The target was a P27 family phage terminase small subunit from Bacillaceae, possibly a single domain of it: MRVSDINKLRQELLKEYENDALKRAYVERYISFLKIDKKCDTDINKNGTMIWIVNGSQRFAKTNPAVTTKLEIAKKLERLEHLIGIAAEPEAPPPKEEKKNKRKSSLI

The starting binder was an antibody Fv: VH: QVQLQQPGAELVKPGASVKLSCKASGYSFTHKYMNWVKQRPGQGLEWIGNVWPKSGDTNYNEKFKNKATLTVDTSSSTAYMQLSSLTSDDSAFYYCVRQKLFIFDYWGQGTLVTVSA VL: EIVMTQAAPSVPVTPGESVSISCRSSKSLLFYFSANFLNWFLQRPGQSPQLLIYRASNRASGVPDRFSGSGSETAFTLRTSRVEAEDVGVYYCMQTLQEPYTFGSGTKLELK

Computed backbone of the complex, before any changes:
Amino acid sequence: MRVSDINKLRQELLKEYENDALKRAYVERYISFLKIDKKCDTDINKNGTMIWIVNGSQRFAKTNPAVTTKLEIAKKLERLEHLIGIAAEPEAPPPKEEKKNKRKSSLI
Amino acid sequence: QVQLQQPGAELVKPGASVKLSCKASGYSFTHKYMNWVKQRPGQGLEWIGNVWPKSGDTNYNEKFKNKATLTVDTSSSTAYMQLSSLTSDDSAFYYCVRQKLFIFDYWGQGTLVTVSA
Amino acid sequence: EIVMTQAAPSVPVTPGESVSISCRSSKSLLFYFSANFLNWFLQRPGQSPQLLIYRASNRASGVPDRFSGSGSETAFTLRTSRVEAEDVGVYYCMQTLQEPYTFGSGTKLELK
Repeated sequence: MRVSDINKLRQELLKEYENDALKRAYVERYISFLKIDKKCDTDINKNGTMIWIVNGSQRFAKTNPAVTTKLEIAKKLERLEHLIGIAAEPEAPPPKEEKKNKRKSSLI
Repeated sequence: QVQLQQPGAELVKPGASVKLSCKASGYSFTHKYMNWVKQRPGQGLEWIGNVWPKSGDTNYNEKFKNKATLTVDTSSSTAYMQLSSLTSDDSAFYYCVRQKLFIFDYWGQGTLVTVSA
Repeated sequence: EIVMTQAAPSVPVTPGESVSISCRSSKSLLFYFSANFLNWFLQRPGQSPQLLIYRASNRASGVPDRFSGSGSETAFTLRTSRVEAEDVGVYYCMQTLQEPYTFGSGTKLELK
């Protein structure tokens, strides 16, 4: 089983958030945007990152709209990864350092 | 506080089976995967598999598919691993480990299984 | 199966030094934008492993700020500054991107 399987990831996240309606909504939105992002990759692989526009005797290259869509949803995906708890966080303020104690997350 | 309690040692004979327990407390047992990990001297850590306690559904490392059987008793918040057809290669520490969002955040103290004639 | 490689089996240190421990994966552990499915554990002598760092760079609850994790995709580093005696033990990296979940072979941090 691979986390990169979008449908499997959705199932696994929803299991852990069975009783958390807000987190479940974030998961569904995240999955929806991941599917859009993958469709954009398919378009880019087929059509390239640039589209040629002909205007009279001139040619212009413009960004493929799929690239623009990926850029727009990238910020939303990063935020949603944080909101659903799978993101690496920026360096958070460290916990207050204490002299010798067992790790609080340890069972020892 | 989250605790995973395991017996310290089990002495068993070759060819027999053993059932290791892991009693969980301090969290919602049914909504976190319980994993099992093997550690032999001279070798590192190996993931055996996990169980979703609410449904009993399991995932196994193929290496251990015919060696280990993972079960739960939700009424006692206890996970079990049965090891079958024991050989000296099965002598190791065995840990239960809670998983939260693909993070192994709490470990039991481990059970030392010794397979000896 | 994703292979996790810790090239150094041991690293000798003097208390107060800073040290780095490396881990490499045979496949990128980055899921999409920011989630590297890489964890670090410390196993002190006679104890079970303890989570230090999750998602490559996040300190677990109660872990001193002298520990930090960095890296992405296939190359990761655990760093500890001002090494203390309690930091002695074996450090393992582990990936949870893909089953079977796999560990590095461990790097033992030893006092000189």

The site combined helical stretches (D5 to Y17, Y30 to D37 and A74 to I84) with loops at the N-terminus, at E18 and N19, and from G85 to E91. It was rich in glutamates, with hydrophobic residues such as L9, L34 and I86 among them. Binder residues carry the prefix H: (heavy) or L: (light), target residues carry none, and numbering is sequential along each chain. All structures and binding effects described here came from computation, not experiment.

The first design combined L:Y32L in CDR-L1 with L:L97R in CDR-L3, and it underperformed the starting Fv in silico. The tyrosine had rested on L34 and K38, whereas the leucine lay against M1, L9 and I86 in a shifted pose. L:L97 had shared a backbone hydrogen bond with V3, but the arginine found no stable partner. Either change could have been responsible, and the start remained the incumbent, the best design so far.

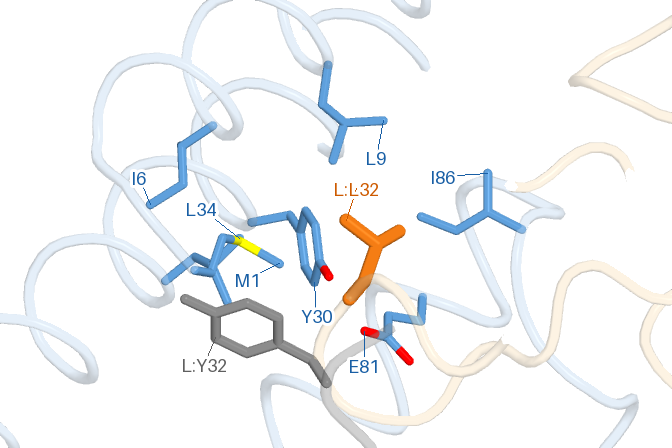
L:Y32L with M1, L9, L34 and I86, showing the old side chain in gray, the new one in orange and target residues in blue. Here and below, any dashes link polar atoms that lie close in one sampled model; the description keeps to bonds found in a majority of the models.

With H:Y33F in CDR-H1 and L:R59W in CDR-L2, computed binding went down. Lacking a hydroxyl, the phenylalanine lay against E12 and K15 without the tyrosine's hydrogen bonds to them. The arginine had only grazed E91, and the tryptophan made no lasting contact. The pose also moved, which obscured the cause.

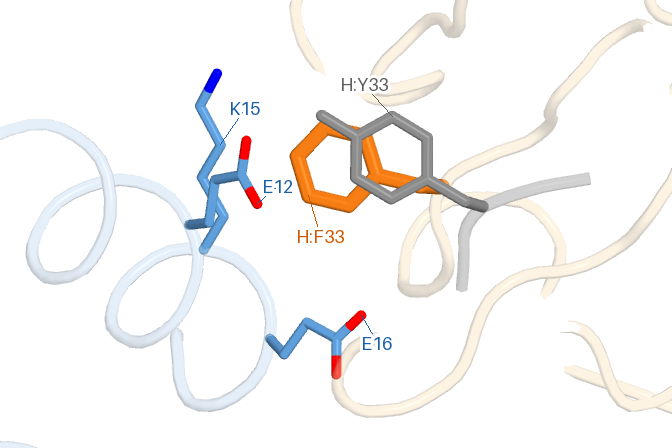
H:Y33F with E12, K15 and E16.

H:L101H, alone in CDR-H3, scored below the incumbent. The histidine kept the leucine's backbone hydrogen bond to E16 and its packing against E16 and Y17. It added a hydrogen bond to Y17 but lost touch with G85 as the pose shifted. These contacts did not clearly explain the decline.

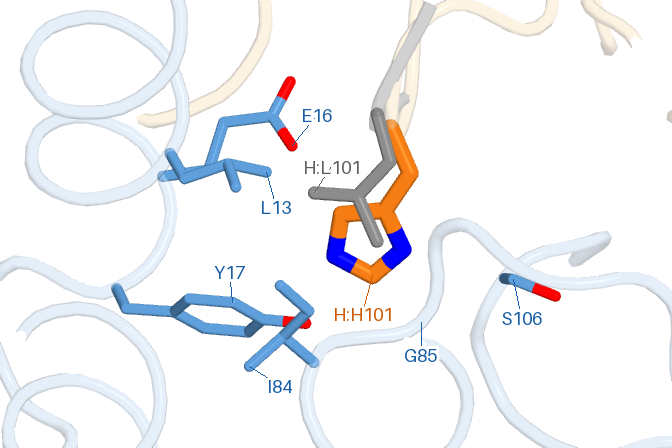
H:L101H with L13, E16, Y17 and G85.

The neighboring change H:F102R outperformed the incumbent in silico. Where the phenylalanine had leaned on V3, the arginine formed a salt bridge with E12, and its positive charge probably suited this acidic helix face. In the adjusted pose, H:Y33 gave up its hydrogen bond to E12, while H:N59 and L:E99 engaged K8. This design became the incumbent.

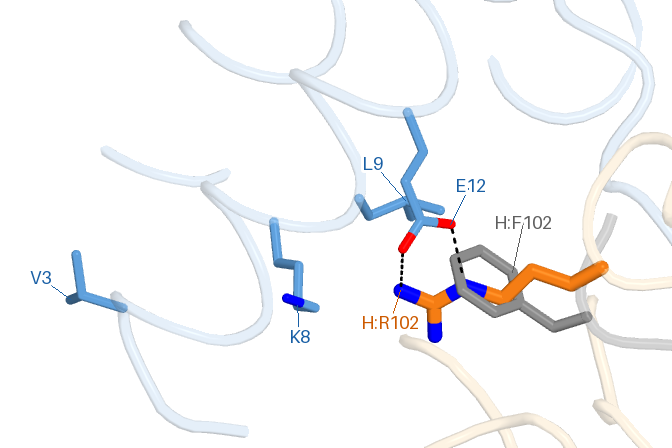
H:F102R with V3, K8, L9 and E12.

The modelled interface improved with L:N58S in CDR-L2 and L:L97F in CDR-L3. The serine preserved the asparagine's packing on E89 and its hydrogen bond to that residue's backbone. The leucine had by then settled on M1, and the phenylalanine only brushed M1 and D5. The gain may have arisen elsewhere, since L:F31, L:Y32 and L:Y54 picked up contacts with D5, L77 and E89, respectively. Both changes were carried forward, their contributions unresolved.

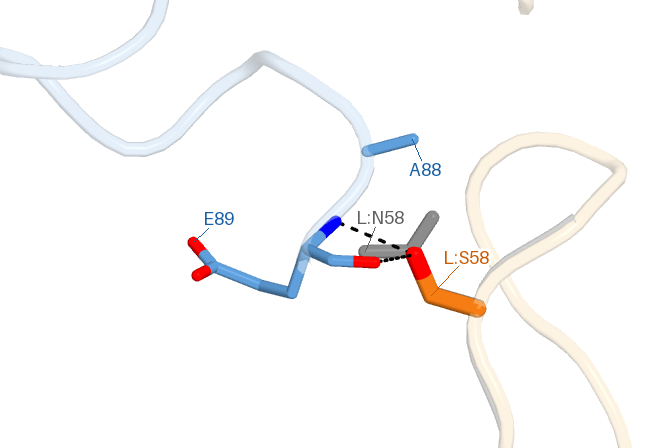
L:N58S with A88 and E89, the old binder superposed on the new pose.

H:L101H was then paired with L:F31L in CDR-L1, and computed binding went up. The histidine retained the backbone bond to E16, packed against L13 and Y17, and made further hydrogen bonds to E16, Y17 and the G85 backbone. Its ring can both donate and accept such bonds, which the leucine side chain cannot. The smaller L:L31 kept M1 and Y30, let go of D5, I6 and L9, and reached L34. Because H:L101H had lowered predicted binding earlier, any benefit from it presumably depended on the accompanying or intervening changes. Both changes entered the incumbent.

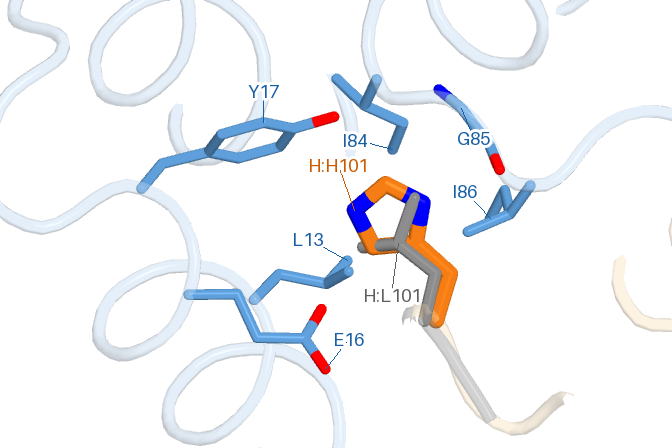
H:L101H with L13, E16, Y17 and G85.

The pair L:A35H in CDR-L1 and L:R55F in CDR-L2 was expected to hurt. The histidine hydrogen-bonded to the I86 backbone but lost the alanine's packing and backbone bond at E81, and the backbone bond from L:F33 to E81 also disappeared. The phenylalanine still covered I86 and A88, without the arginine's hydrogen bond to I86 or its contact with A87. A weaker hold on E81 was one plausible cause.

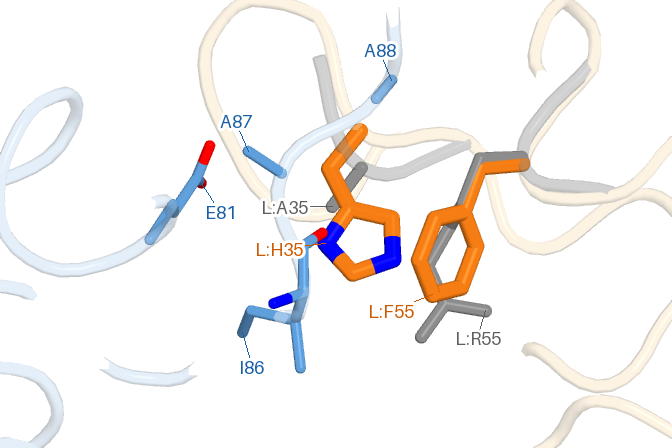
L:R55F and L:A35H with E81, I86, A87 and A88, the old binder superposed on the new pose.

Made alone, H:Y33F scored about level with the incumbent and was not kept. The ring stayed on E12 while the hydrogen bond to K15 vanished, so the hydroxyl appeared dispensable in this background.

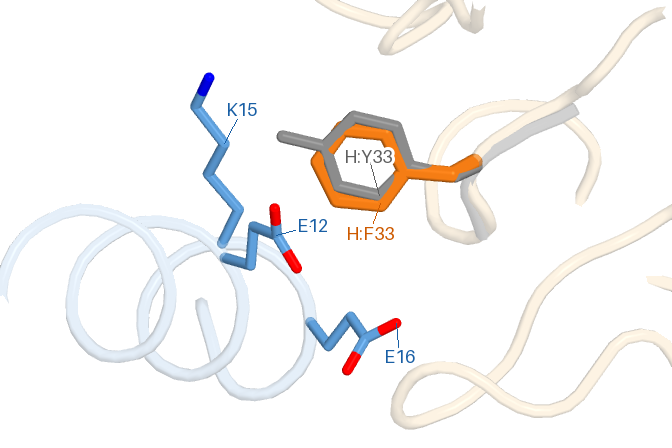
H:Y33F with E12, K15 and E16.

H:D57E in CDR-H2, together with L:F97Y, left computed binding essentially unchanged. The longer acid kept the aspartate's salt bridge with K15. The tyrosine packed on M1 as the phenylalanine had, and added a hydrogen bond to its backbone. Both changes preserved the existing chemistry, and neither was adopted.

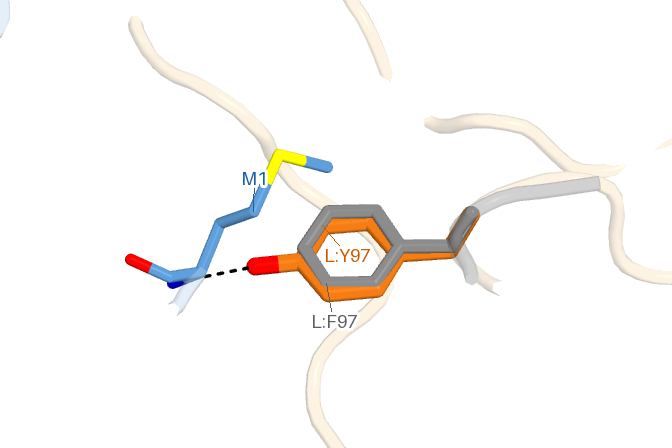
L:F97Y with M1.

The modelled interface deteriorated with H:Y33H and L:R55K. The histidine stayed on E12 but lost the bond to K15. The lysine followed the arginine along I86, A87 and A88, but made no hydrogen bond to the I86 backbone. As losing the K15 bond had been tolerated, suspicion fell on the missing guanidinium group or the smaller, more polar ring.

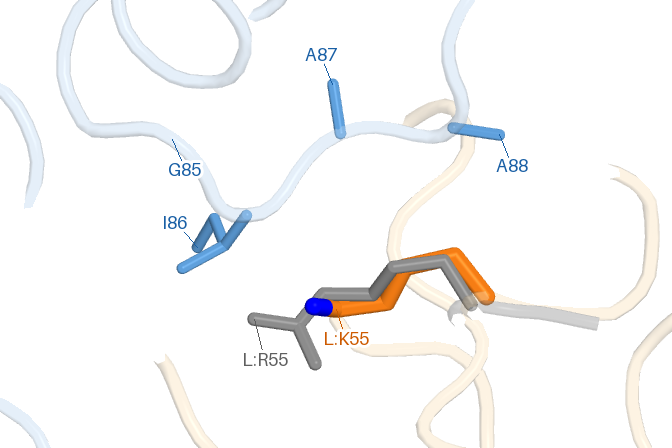
L:R55K with G85, I86, A87 and A88.

L:S57K in CDR-L2 made little difference in silico. The serine had scarcely reached A88, whereas the lysine packed against A88 and E91 and formed a salt bridge with the latter. An ion pair on a loop may gain little over solvation by water, and the serine was retained.

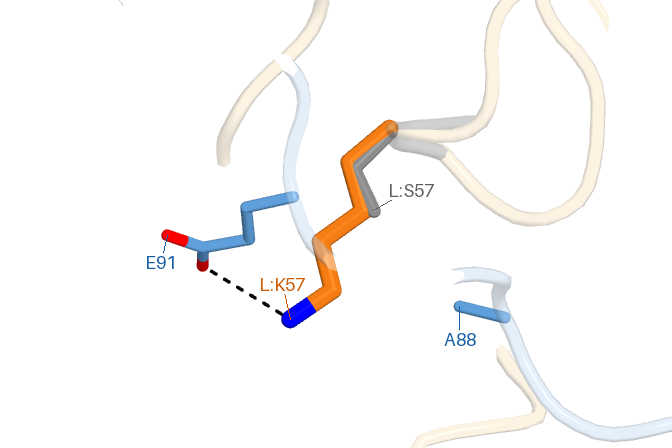
L:S57K with A88 and E91, the old binder superposed on the new pose.

A design with L:F33L and L:F37M, both in CDR-L1, scored below the incumbent. The leucine still lay on E78, but the backbone bonds to E81 from positions L:33 and L:35 were gone. The methionine did not reproduce the phenylalanine's packing against L9 and I86. One or both rings may have braced the loop against the target.

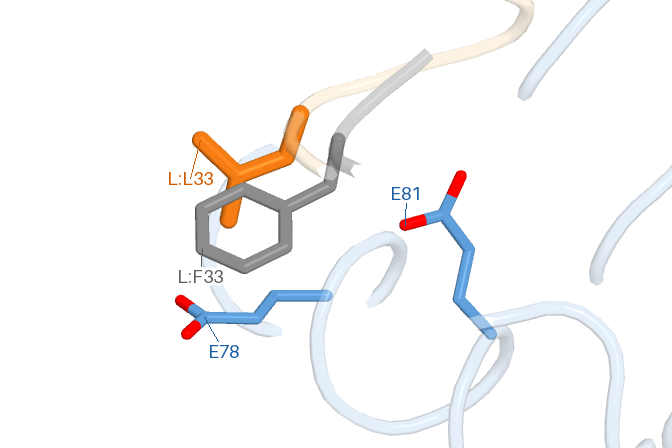
L:F33L with E78 and E81.

In the same loop, L:S34T was expected neither to help nor to hurt. The threonine kept the serine's hydrogen bonds to E81 and the A88 backbone, and its extra packing on A88 brought no evident gain.

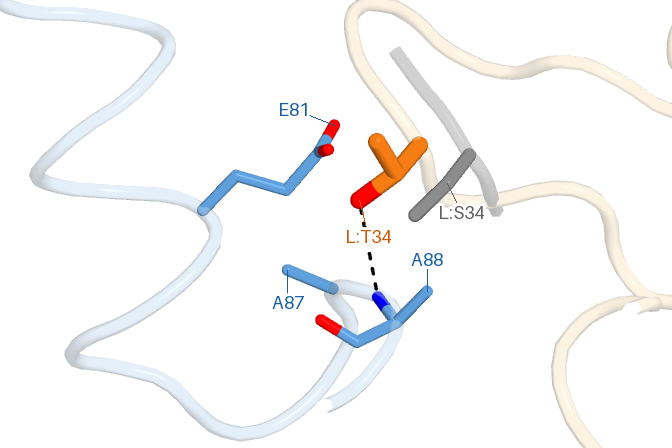
L:S34T with E81, A87 and A88.

L:S34A likewise performed on a par with the incumbent in silico. Despite having no hydroxyl, the alanine bonded to both E81 and A88 through its main chain, and it packed on A87. The backbone therefore seemed to do the work here, and the serine stayed.

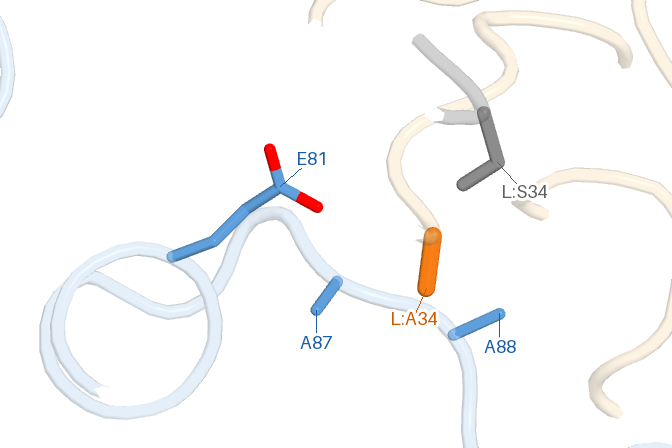
L:S34A with E81, A87 and A88.

Computed binding held steady with H:K100Y in CDR-H3 and L:R59I, and neither was retained. The tyrosine packed against E16, which the lysine had only skimmed, while H:H101 lost a hydrogen bond to that glutamate. The isoleucine gave up the salt bridge that the arginine had by then formed with E91. Either that bridge mattered little or the changes offset each other.

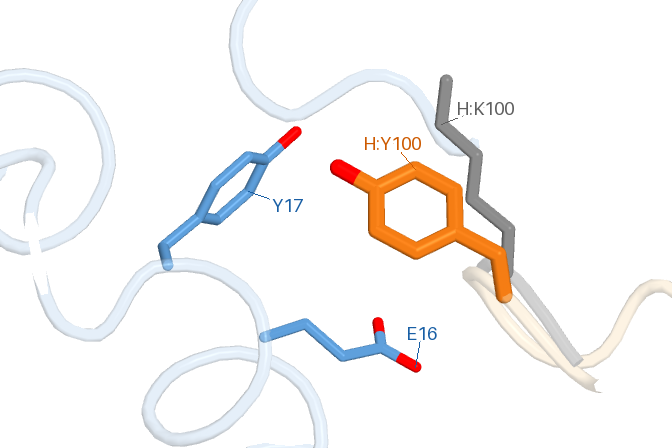
H:K100Y with E16 and Y17.

H:R102T with L:F33G underperformed the incumbent by a wide margin in silico. The short, neutral threonine lost the arginine's salt bridge with E12 and its packing on L9. The glycine hardly met E78 or E81, where the phenylalanine had packed and made a backbone bond. Both chains thus appeared to lose an anchor, although the cost of each was not separable.

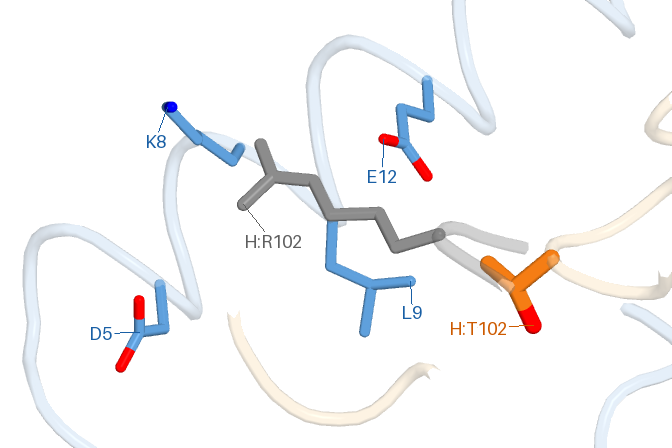
H:R102T with D5, K8, L9 and E12.

Computed binding fell sharply with H:Y33G and L:L31N. The variant could not be placed on the target with confidence, so its contacts were unknown. The changes removed the ring that had covered E12 and bonded to K15, and put a polar amide where leucine had met M1, Y30 and L34. Either loss of packing might have unsettled the complex.

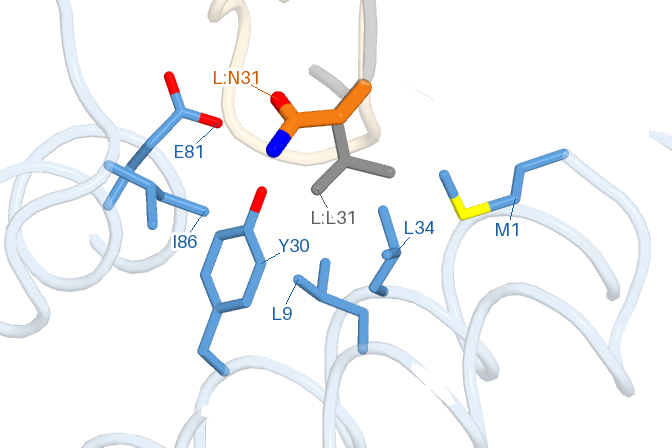
L:L31N with M1, L9, Y30 and L34, the variant superposed on the incumbent's pose.

The best design overall carried H:L101H, H:F102R, L:F31L, L:N58S and L:L97F. It far outperformed the start in silico, and its interface was modelled with confidence.

Its sequence was: VH: QVQLQQPGAELVKPGASVKLSCKASGYSFTHKYMNWVKQRPGQGLEWIGNVWPKSGDTNYNEKFKNKATLTVDTSSSTAYMQLSSLTSDDSAFYYCVRQKHRIFDYWGQGTLVTVSA VL: EIVMTQAAPSVPVTPGESVSISCRSSKSLLLYFSANFLNWFLQRPGQSPQLLIYRASSRASGVPDRFSGSGSETAFTLRTSRVEAEDVGVYYCMQTFQEPYTFGSGTKLELK

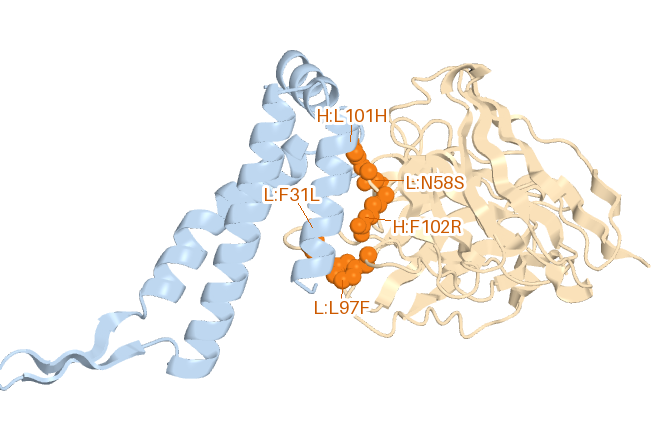
The final complex, with the target in pale blue, the binder in pale orange and side chains that differ from the start as orange spheres.

The predictions favored a binder that met the target's glutamates with positive charge or hydrogen-bond donors while covering its hydrophobic patches. The clearest preference, from a change made alone, was for arginine at H:102, facing E12. The rest of the evidence came largely from paired changes. On the heavy chain, it favored tyrosine or phenylalanine at H:33, an acid at H:57 opposite K15, and histidine at H:101 near E16 and Y17, but only in the company of the other retained changes. On the light chain, it favored leucine at L:31, aromatic rings at L:33, L:37 and L:97, alanine at L:35, and arginine at L:55 along the I86 loop. Serine, threonine and alanine served equally at L:34, and an added salt bridge to E91 brought no predicted gain. The combinations to avoid were those that stripped large anchoring side chains, put a polar residue at L:31, or broke the hydrogen bonds from the CDR-L1 backbone to E81.